# Mutational analysis of a minibinder against a DUF4488 protein

The target is a bacterial DUF4488 domain-containing protein.

Target sequence: MKTLLFLFLLFGNLAFSQMPNIANVWLNNSKPYVGTIGNNKTEMKLKINISEQDKKNDQQYFVAGYTLVDRTFSKFEGKIIITKYKDGNKRNVVFGEYDLAEEPNGKHTGTLKGKFIYTFNWNSKSEKIDSQFIELIGDWTSYDGTMTYRTNLKN

Starting minibinder sequence: MERVELELRYNGKVYYYFREPDPDSEDPDEPKLKYYFKNSNGQNVEFDDEDDAIEQYKEYIDMKQ

The predicted pose of the binder on its target:
């Protein structure tokens, strides 16, 4: 009993570190991510209009926006989850995952799931992040499961 | 010290990452090192530990499959 309680208090103290809210990063300065879908490299745009850090998990962000492929416009909701960044070391990179569900509507609706890398430079003189680069690489899968296409998006 | 190009052999291919002195090192006689690979935009993805750089570069390579 006492040993387990003591270890719990030690782990509780170690868990007080909190990740900064970077919801603004995902908004991408109000610009879409641009890239390709499928083997034919059809142009795809993905814009995040809403981004909010989860109160219960500071590494998770709820997001919403739209995709545009040719003239097909699809709203989505989902999440971005940071899986790795390094405390106490120099860092200009964040890794994670995204899981987006398009509103079921007409042609070509499904899910977008994949991994992201976020690379940035911190300018200590201006106290700003300059030079941000975000890649989102994954798959689009139709809701009926019959179609799967590779997606590559960047800011 | 100089920038050094290092080989990573992974999945039957050869990839390159780099090691160089960290300009923020406090000890000029024993400078800390930084390790990095380049992303698809040509930017350095930097680490202070070589094993971490290798692990993350493998993950980046796999992500791009």
């Amino acid at each position: 009993m006492k040993t387990l309680l003591f270890l719990f208090l030690l782990f509780g103290n170690l868990a007080f570190s909190q990740m900064p809210n970077i919801a603004n990063v995902w908004l991408n300065n109000s610009k879409p991510y641009v890239g390709t879908i499928g083997n034919n490299k059809t142009e795809m745009k993905l814009k995040i209009n809403i981004s909010e850090q989860d109160k219960k998990n500071d590494q998770q962000y709820f997001v919403a926006g739209y995709t545009l492929v040719d003239r097909t416009f699809s709203k989505f909701e989902g999440k971005i989850i940071i899986t790795k960044y390094k405390d106490g070391n120099k860092r200009n990179v964040v890794f994670g995952e995204y899981d987006l569900a398009e509103e079921p509507n007409g042609k070509h609706t499904g899910t977008l799931k994949g991994k992201f890398i976020y690379t940035f430079n911190w300018n200590s003189k201006s106290e700003k992040i300059d030079s941000q680069f975000i890649e989102l690489i994954g798959d689009w899968t139709s809701y009926d499961g019959t179609m799967t296409y590779r997606t590559n998006l960047k800011n | 010290m100089e920038r050094v190009e290092l080989e990573l052999r992974y999945n039957g291919k050869v990839y390159y990452y780099f090691r160089e002195p960290d300009p923020d090192s406090e000890d000029p006689d024993e400078p800390k090192l930084k390790y990095y690979f380049k992303n698809s935009n040509g930017q350095n993805v930097e680490f202070d530990d070589e094993d971490d750089a290798i692990e993350q570069y493998k993950e980046y390579i796999d992500m791009k499959q």

All structures and binding outcomes described here are computed predictions rather than measurements.

## The binder's C-terminus and fourth strand

Gln65Trp, at the binder's C-terminus, is predicted to leave binding about the same as in the starting design, which serves as the baseline. Gln65 forms a backbone hydrogen bond with target Arg150, whereas the tryptophan finds no lasting partner. The terminal bond therefore appears to contribute little, and the mutation is not kept.

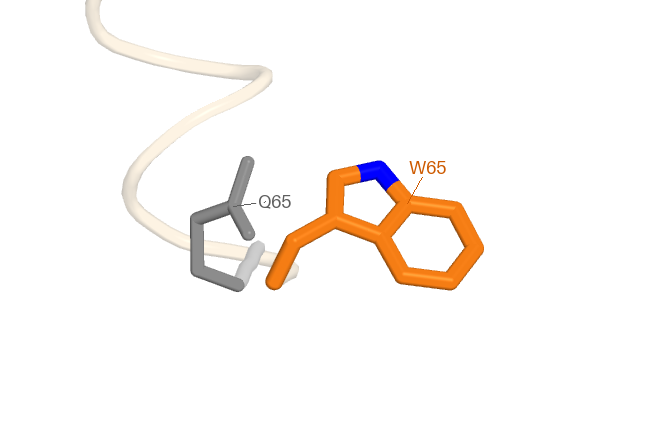
Close-up of Gln65Trp, with the old side chain in gray and the new one in orange; target residues, blue in the close-ups, are too distant to be drawn here. Here and below, any dashes link polar atoms that lie close in one sampled model; only those that persist from model to model count as bonds in the text.

Val45Leu, in the fourth strand, is predicted to diminish binding. The valine rests against target Val93, but the leucine mutant cannot be placed reliably on the target. Both side chains are hydrophobic, so the likely difficulty is shape: leucine reaches farther and lacks the β-branching that suits valine to a strand. Val45 stays.

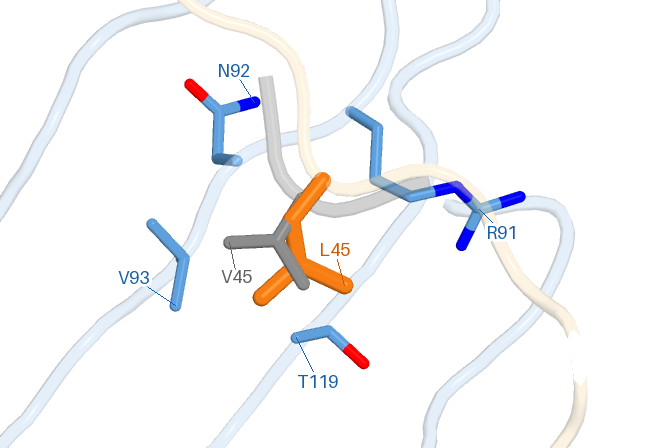
Val45Leu with target Arg91, Asn92, Val93 and Thr119.

Predicted binding is essentially unchanged by Phe47Tyr, farther along the same strand. Either ring lies against target Val93, suggesting that the added hydroxyl is tolerated. Elsewhere, binder Asp22 loses its salt bridge to target Lys90 at no evident cost. The baseline keeps phenylalanine.

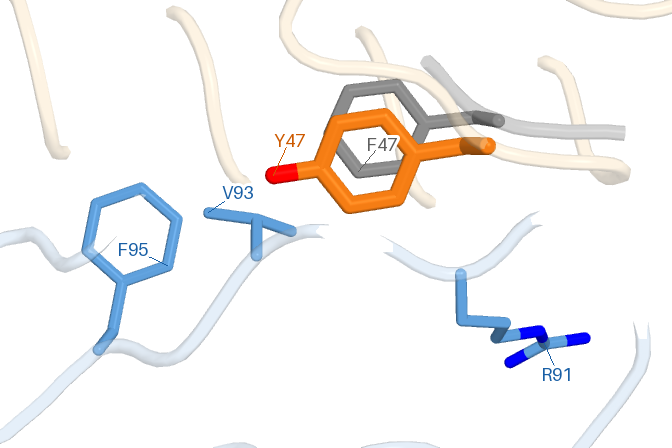
Phe47Tyr with target Arg91, Val93 and Phe95.

At the same position, Phe47Arg is expected to diminish binding and is discarded. The ring that meets target Val93 is gone, and no dependable binding arrangement emerges. Taken with the tyrosine result, this suggests a preference for an aromatic side chain over a flexible, positive one, which target Lys86 and Arg91 may also repel.

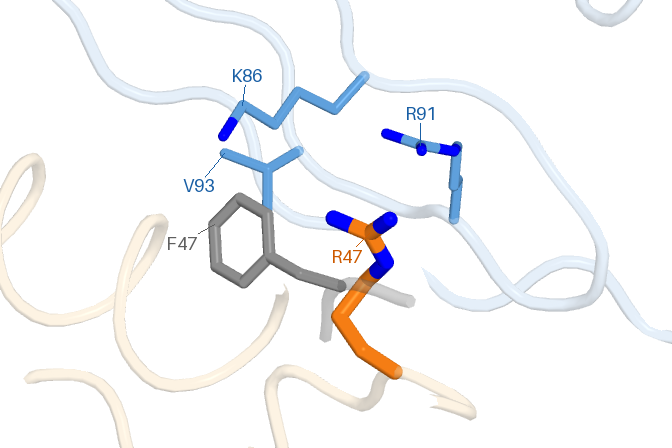
Phe47Arg with target Lys86, Arg91 and Val93.

The neighbouring mutation Glu46Val has no appreciable effect on predicted binding. Glutamate and valine both make a backbone hydrogen bond with target Asn92. A contact made through the main chain can survive a change of side chain, which probably explains the tolerance. Glu46 is retained.

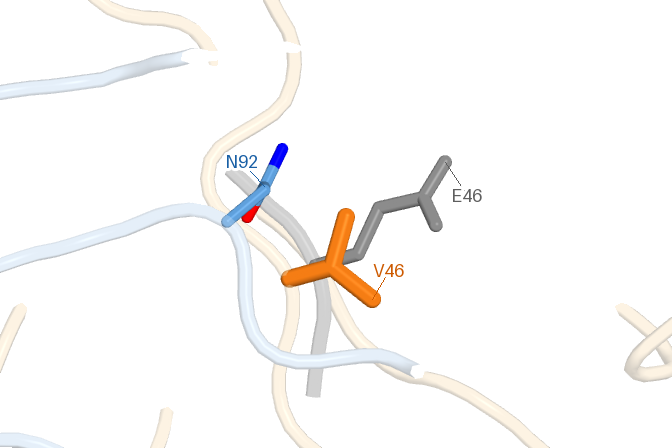
Glu46Val with target Asn92.

## The binder's helix and Ser40 loop

Lys64Leu, near the end of the helix, is predicted neither to boost nor to diminish binding. Lysine forms a salt bridge with target Glu135 and leans on target Ile137; leucine preserves only the nonpolar contact. Either the salt bridge is worth little or the leucine compensates for it. The baseline is unchanged.

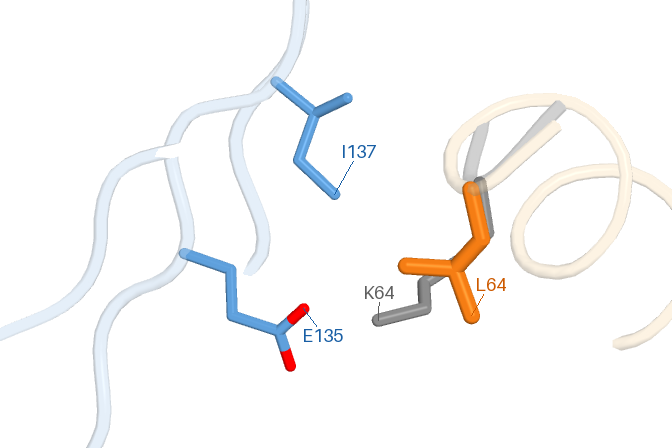
Lys64Leu with target Glu135 and Ile137.

In the loop after the third strand, Ser40Tyr is predicted to diminish binding. Serine hydrogen-bonds to target Glu135, while the mutant's position on the target is uncertain. Tyrosine also offers a hydroxyl, but at the end of a bulky ring that probably cannot reproduce serine's short reach. The serine remains.

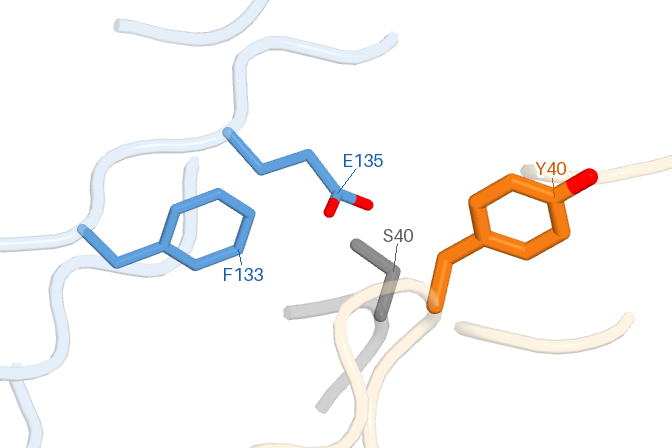
Ser40Tyr with target Phe133 and Glu135.

The helix mutation Tyr60Lys is predicted to diminish binding greatly. Tyr60 combines nonpolar packing against target Ile117 with a hydrogen bond to target Glu135, and its replacement leaves no well-defined complex. Although lysine could in principle pair with the glutamate, it seems a poor substitute for the broad, rigid ring. The mutant is set aside.

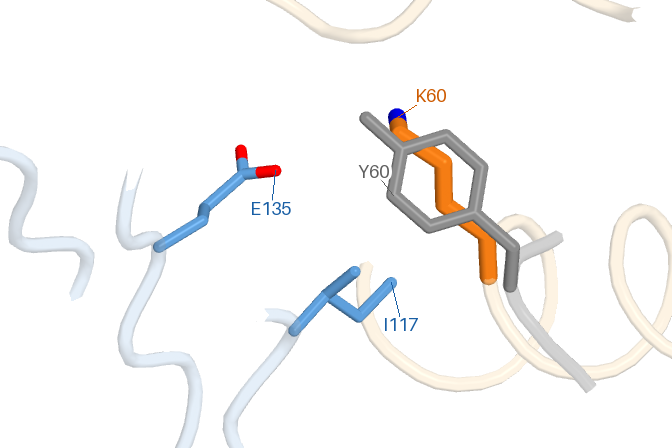
Tyr60Lys with target Ile117 and Glu135.

Glu59Lys, one residue earlier, sharply diminishes predicted binding and is rejected. Glu59 only grazes target Lys115, so its direct contact does not explain why the mutant fails to settle on the target. Electrostatics may: the charge reversal places a lysine near target Lys84 and Lys115, turning a likely attraction into repulsion.

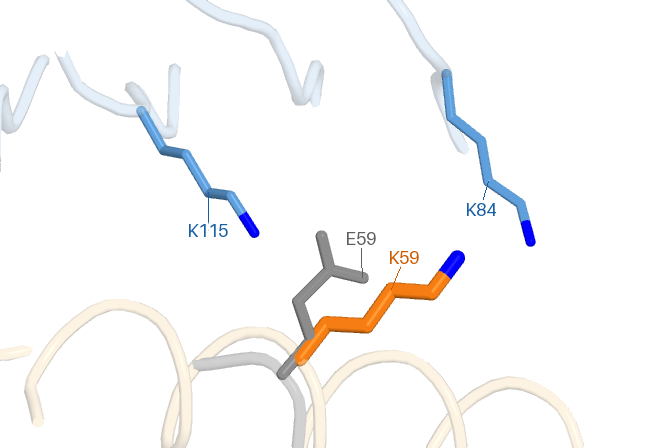
Glu59Lys with target Lys84 and Lys115.

With Tyr60Asn, binding is expected to diminish, and the baseline again stands. No reliable interface is modelled once the tyrosine's contacts with target Ile117 and Glu135 are removed. Asparagine can form hydrogen bonds, but it is short and has little nonpolar surface. That both a neutral and a charged replacement fare poorly points to a need for tyrosine's ring, its well-placed hydroxyl, or both.

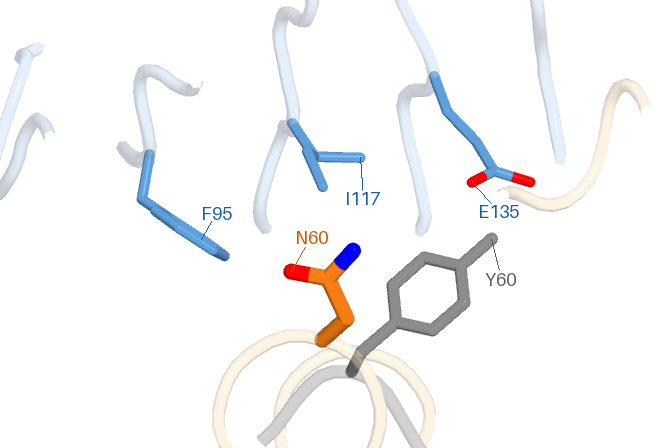
Tyr60Asn with target Phe95, Ile117 and Glu135.

## The binder's Asp24 loop and first and third strands

The loop mutation Asp24Ile leaves predicted binding about level with the baseline and is not adopted. Aspartate forms a salt bridge with target Lys90, whereas isoleucine makes no persistent contact. As in the Phe47Tyr mutant, an ion pair with this lysine seems dispensable, perhaps because water competes well for charges on a loop.

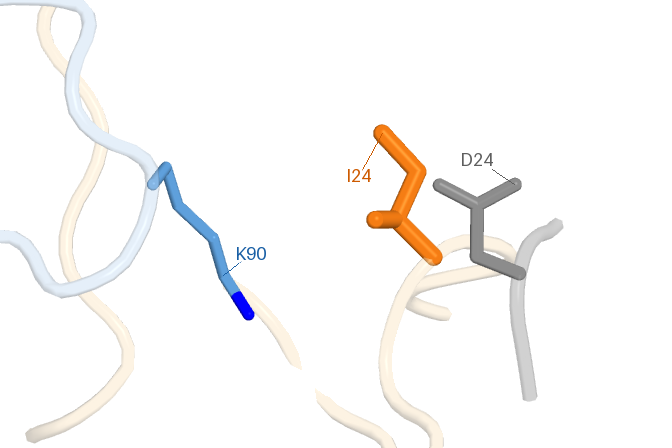
Asp24Ile with target Lys90.

Arg9Glu, in the first strand, makes little difference to computed binding. Neither residue engages the target steadily. Making the binder more negative thus seems to bring no benefit when the charge has no partner across the interface, and Arg9 is kept.

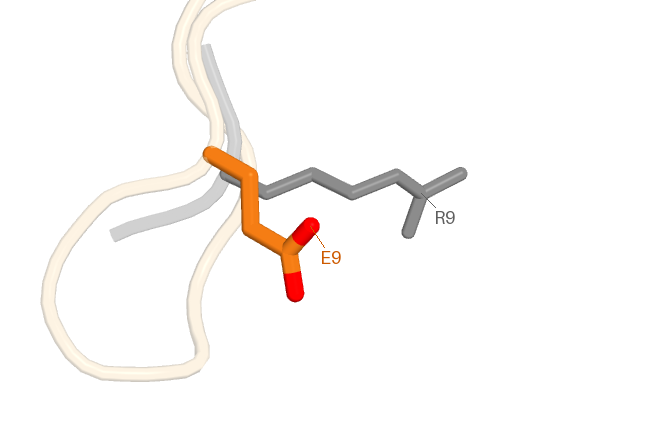
Arg9Glu, with no target residue near enough to be drawn.

Asn39Leu, in the third strand, is predicted to boost binding greatly and becomes the new baseline. Asparagine hydrogen-bonds to target Thr119 and touches target Phe133. Leucine gives up the hydrogen bond and packs against both. The threonine methyl group and phenylalanine ring plausibly suit a hydrocarbon better than an amide, which is costly to withdraw from water.

The binder also shifts on the target. Binder Gln43 gains a hydrogen bond to target Arg91, binder Glu46 pairs backbone to backbone with target Asn89, and binder Phe47 meets target Lys86. In exchange, binder Asp22 loses its salt bridge to target Lys90, binder Asn44 its backbone hydrogen bond to target Asn92, and binder Gln56 its contact with target Phe95. The benefit may come from this rearrangement as well as from the leucine's own packing.

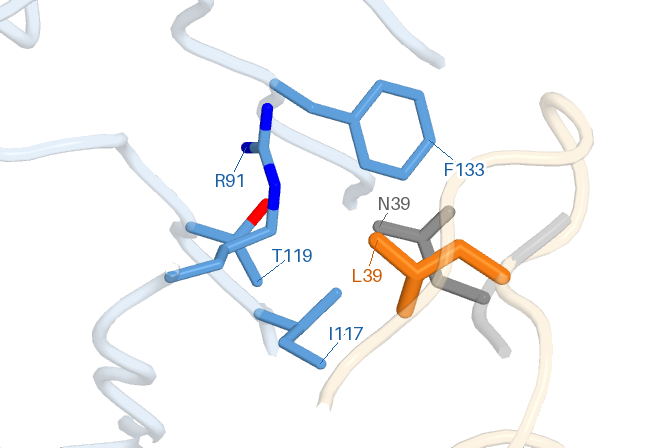
Asn39Leu with target Arg91, Ile117, Thr119 and Phe133.

Added to the Leu39 baseline, Tyr36Gly is predicted to boost binding and is carried forward too. Neither tyrosine nor glycine at this third-strand position is in sustained contact with the target, so direct contacts do not account for the gain. Binder Phe47 does acquire a contact with target Asp87, and removing the ring may let the binder's strands settle differently.

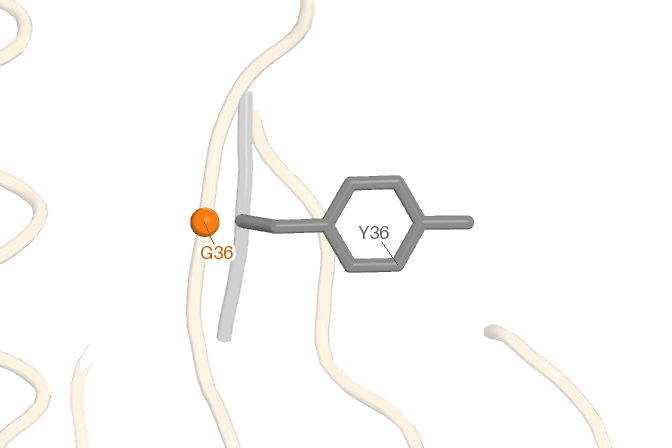
Tyr36Gly, with no target residue near enough to be drawn.

## The target-facing side of the helix

Relative to the baseline carrying Gly36 and Leu39, Asp52Glu is predicted to diminish binding. Both acids lie against target Lys86 and form a salt bridge with it, but in the mutant binder Phe47 loses its own contact with that lysine. The extra methylene may preserve the charge pairing while disturbing the adjacent packing. Asp52 is retained.

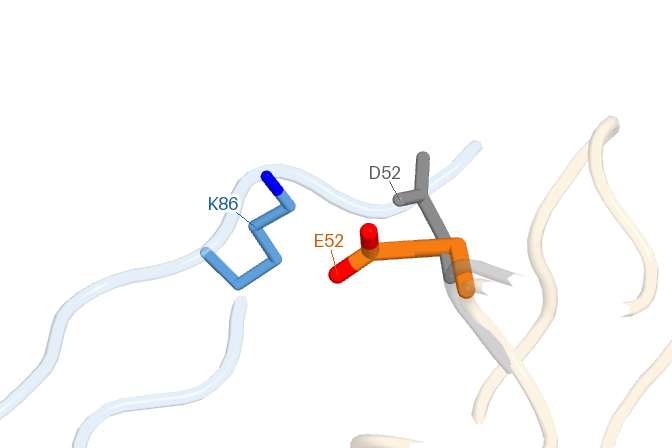
Asp52Glu with target Lys86.

Lys64Leu, now made on this baseline, again leaves predicted binding about the same. Contact with target Ile137 persists, while the salt bridge to target Glu135 and a backbone hydrogen bond to target Arg150 disappear. Binder Met63 also loses touch with target Phe95. A neutral result in both backgrounds suggests that the charge at position 64 is not essential. The mutation is not kept.

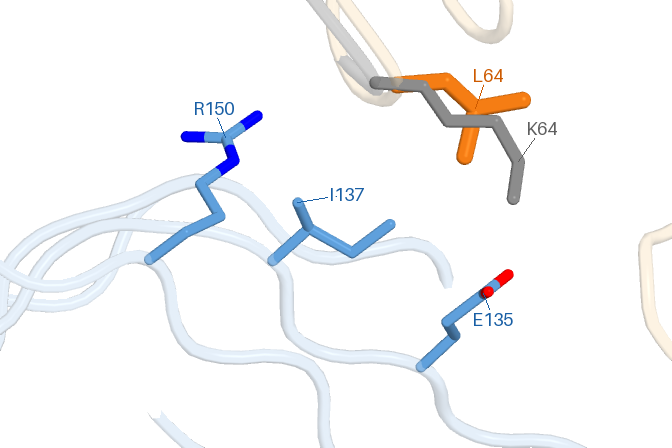
Lys64Leu with target Glu135, Ile137 and Arg150.

Met63Gln, at the adjacent helix position, is expected to diminish binding severely. Methionine nestles among target Phe95, Lys115, Phe116, Ile117, Glu135 and Ile137, whereas the glutamine mutant has no clear placement on the target. The side chains are similar in length, so the probable cause is polarity: an amide is poorly suited to burial against this largely nonpolar patch. Met63 stays.

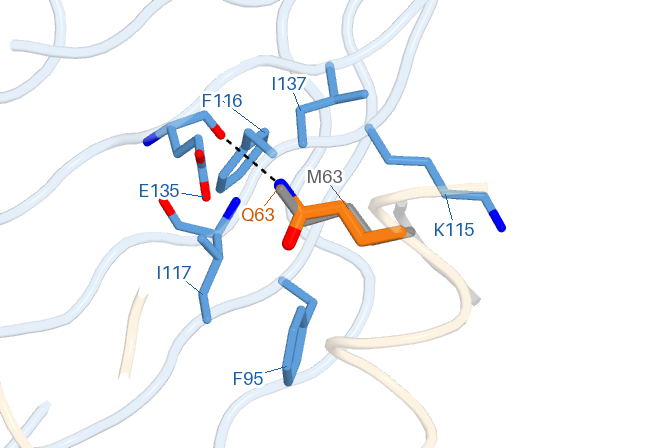
Met63Gln with target Phe95, Lys115, Phe116, Ile117, Glu135 and Ile137.

## The interface as a whole

The best design carries Tyr36Gly and Asn39Leu, which together are predicted to boost binding greatly over the starting design.

Final minibinder sequence: MERVELELRYNGKVYYYFREPDPDSEDPDEPKLKYGFKLSNGQNVEFDDEDDAIEQYKEYIDMKQ

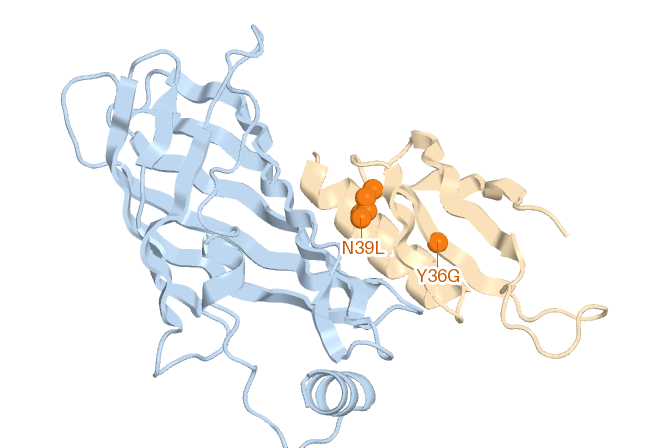
The whole final complex, with the target in pale blue, the binder in pale orange and the changes from the start, Tyr36Gly and Asn39Leu, as orange spheres.

The predictions favor a binder that covers the nonpolar surface of the target's strands with closely fitting side chains. On the helix, Met63 supplies a flexible hydrophobic group for the patch around target Phe95, Ile117 and Ile137, and Tyr60 lays its ring against target Phe95 and Ile117 while hydrogen-bonding to target Glu135. From the binder's strands, Leu39 covers target Thr119 and Phe133, and the compact Val45 meets target Arg91 and Val93. An aromatic residue is favored at binder position 47, which in the final complex lies against target Lys86, Asp87 and Gly88.

Around this core, the predictions favor a small hydrogen-bonding residue at binder position 40, facing target Glu135, and acidic residues opposite the target's lysines. Binder Asp52 pairs with target Lys86, where the shorter acid is preferred, and binder Glu59 and the unvaried Glu55 pair with target Lys84. Glycine is favored over tyrosine at binder position 36, apparently indirectly, while positions 9, 24, 46, 64 and 65 tolerate the replacements tried.

The changes to avoid, on these predictions, are positive charge at binder positions 47 and 59, polar or charged substitutes for Tyr60 and Met63 of the kinds tried here, and larger side chains at positions 40, 45 and 52, even when their chemistry resembles the original.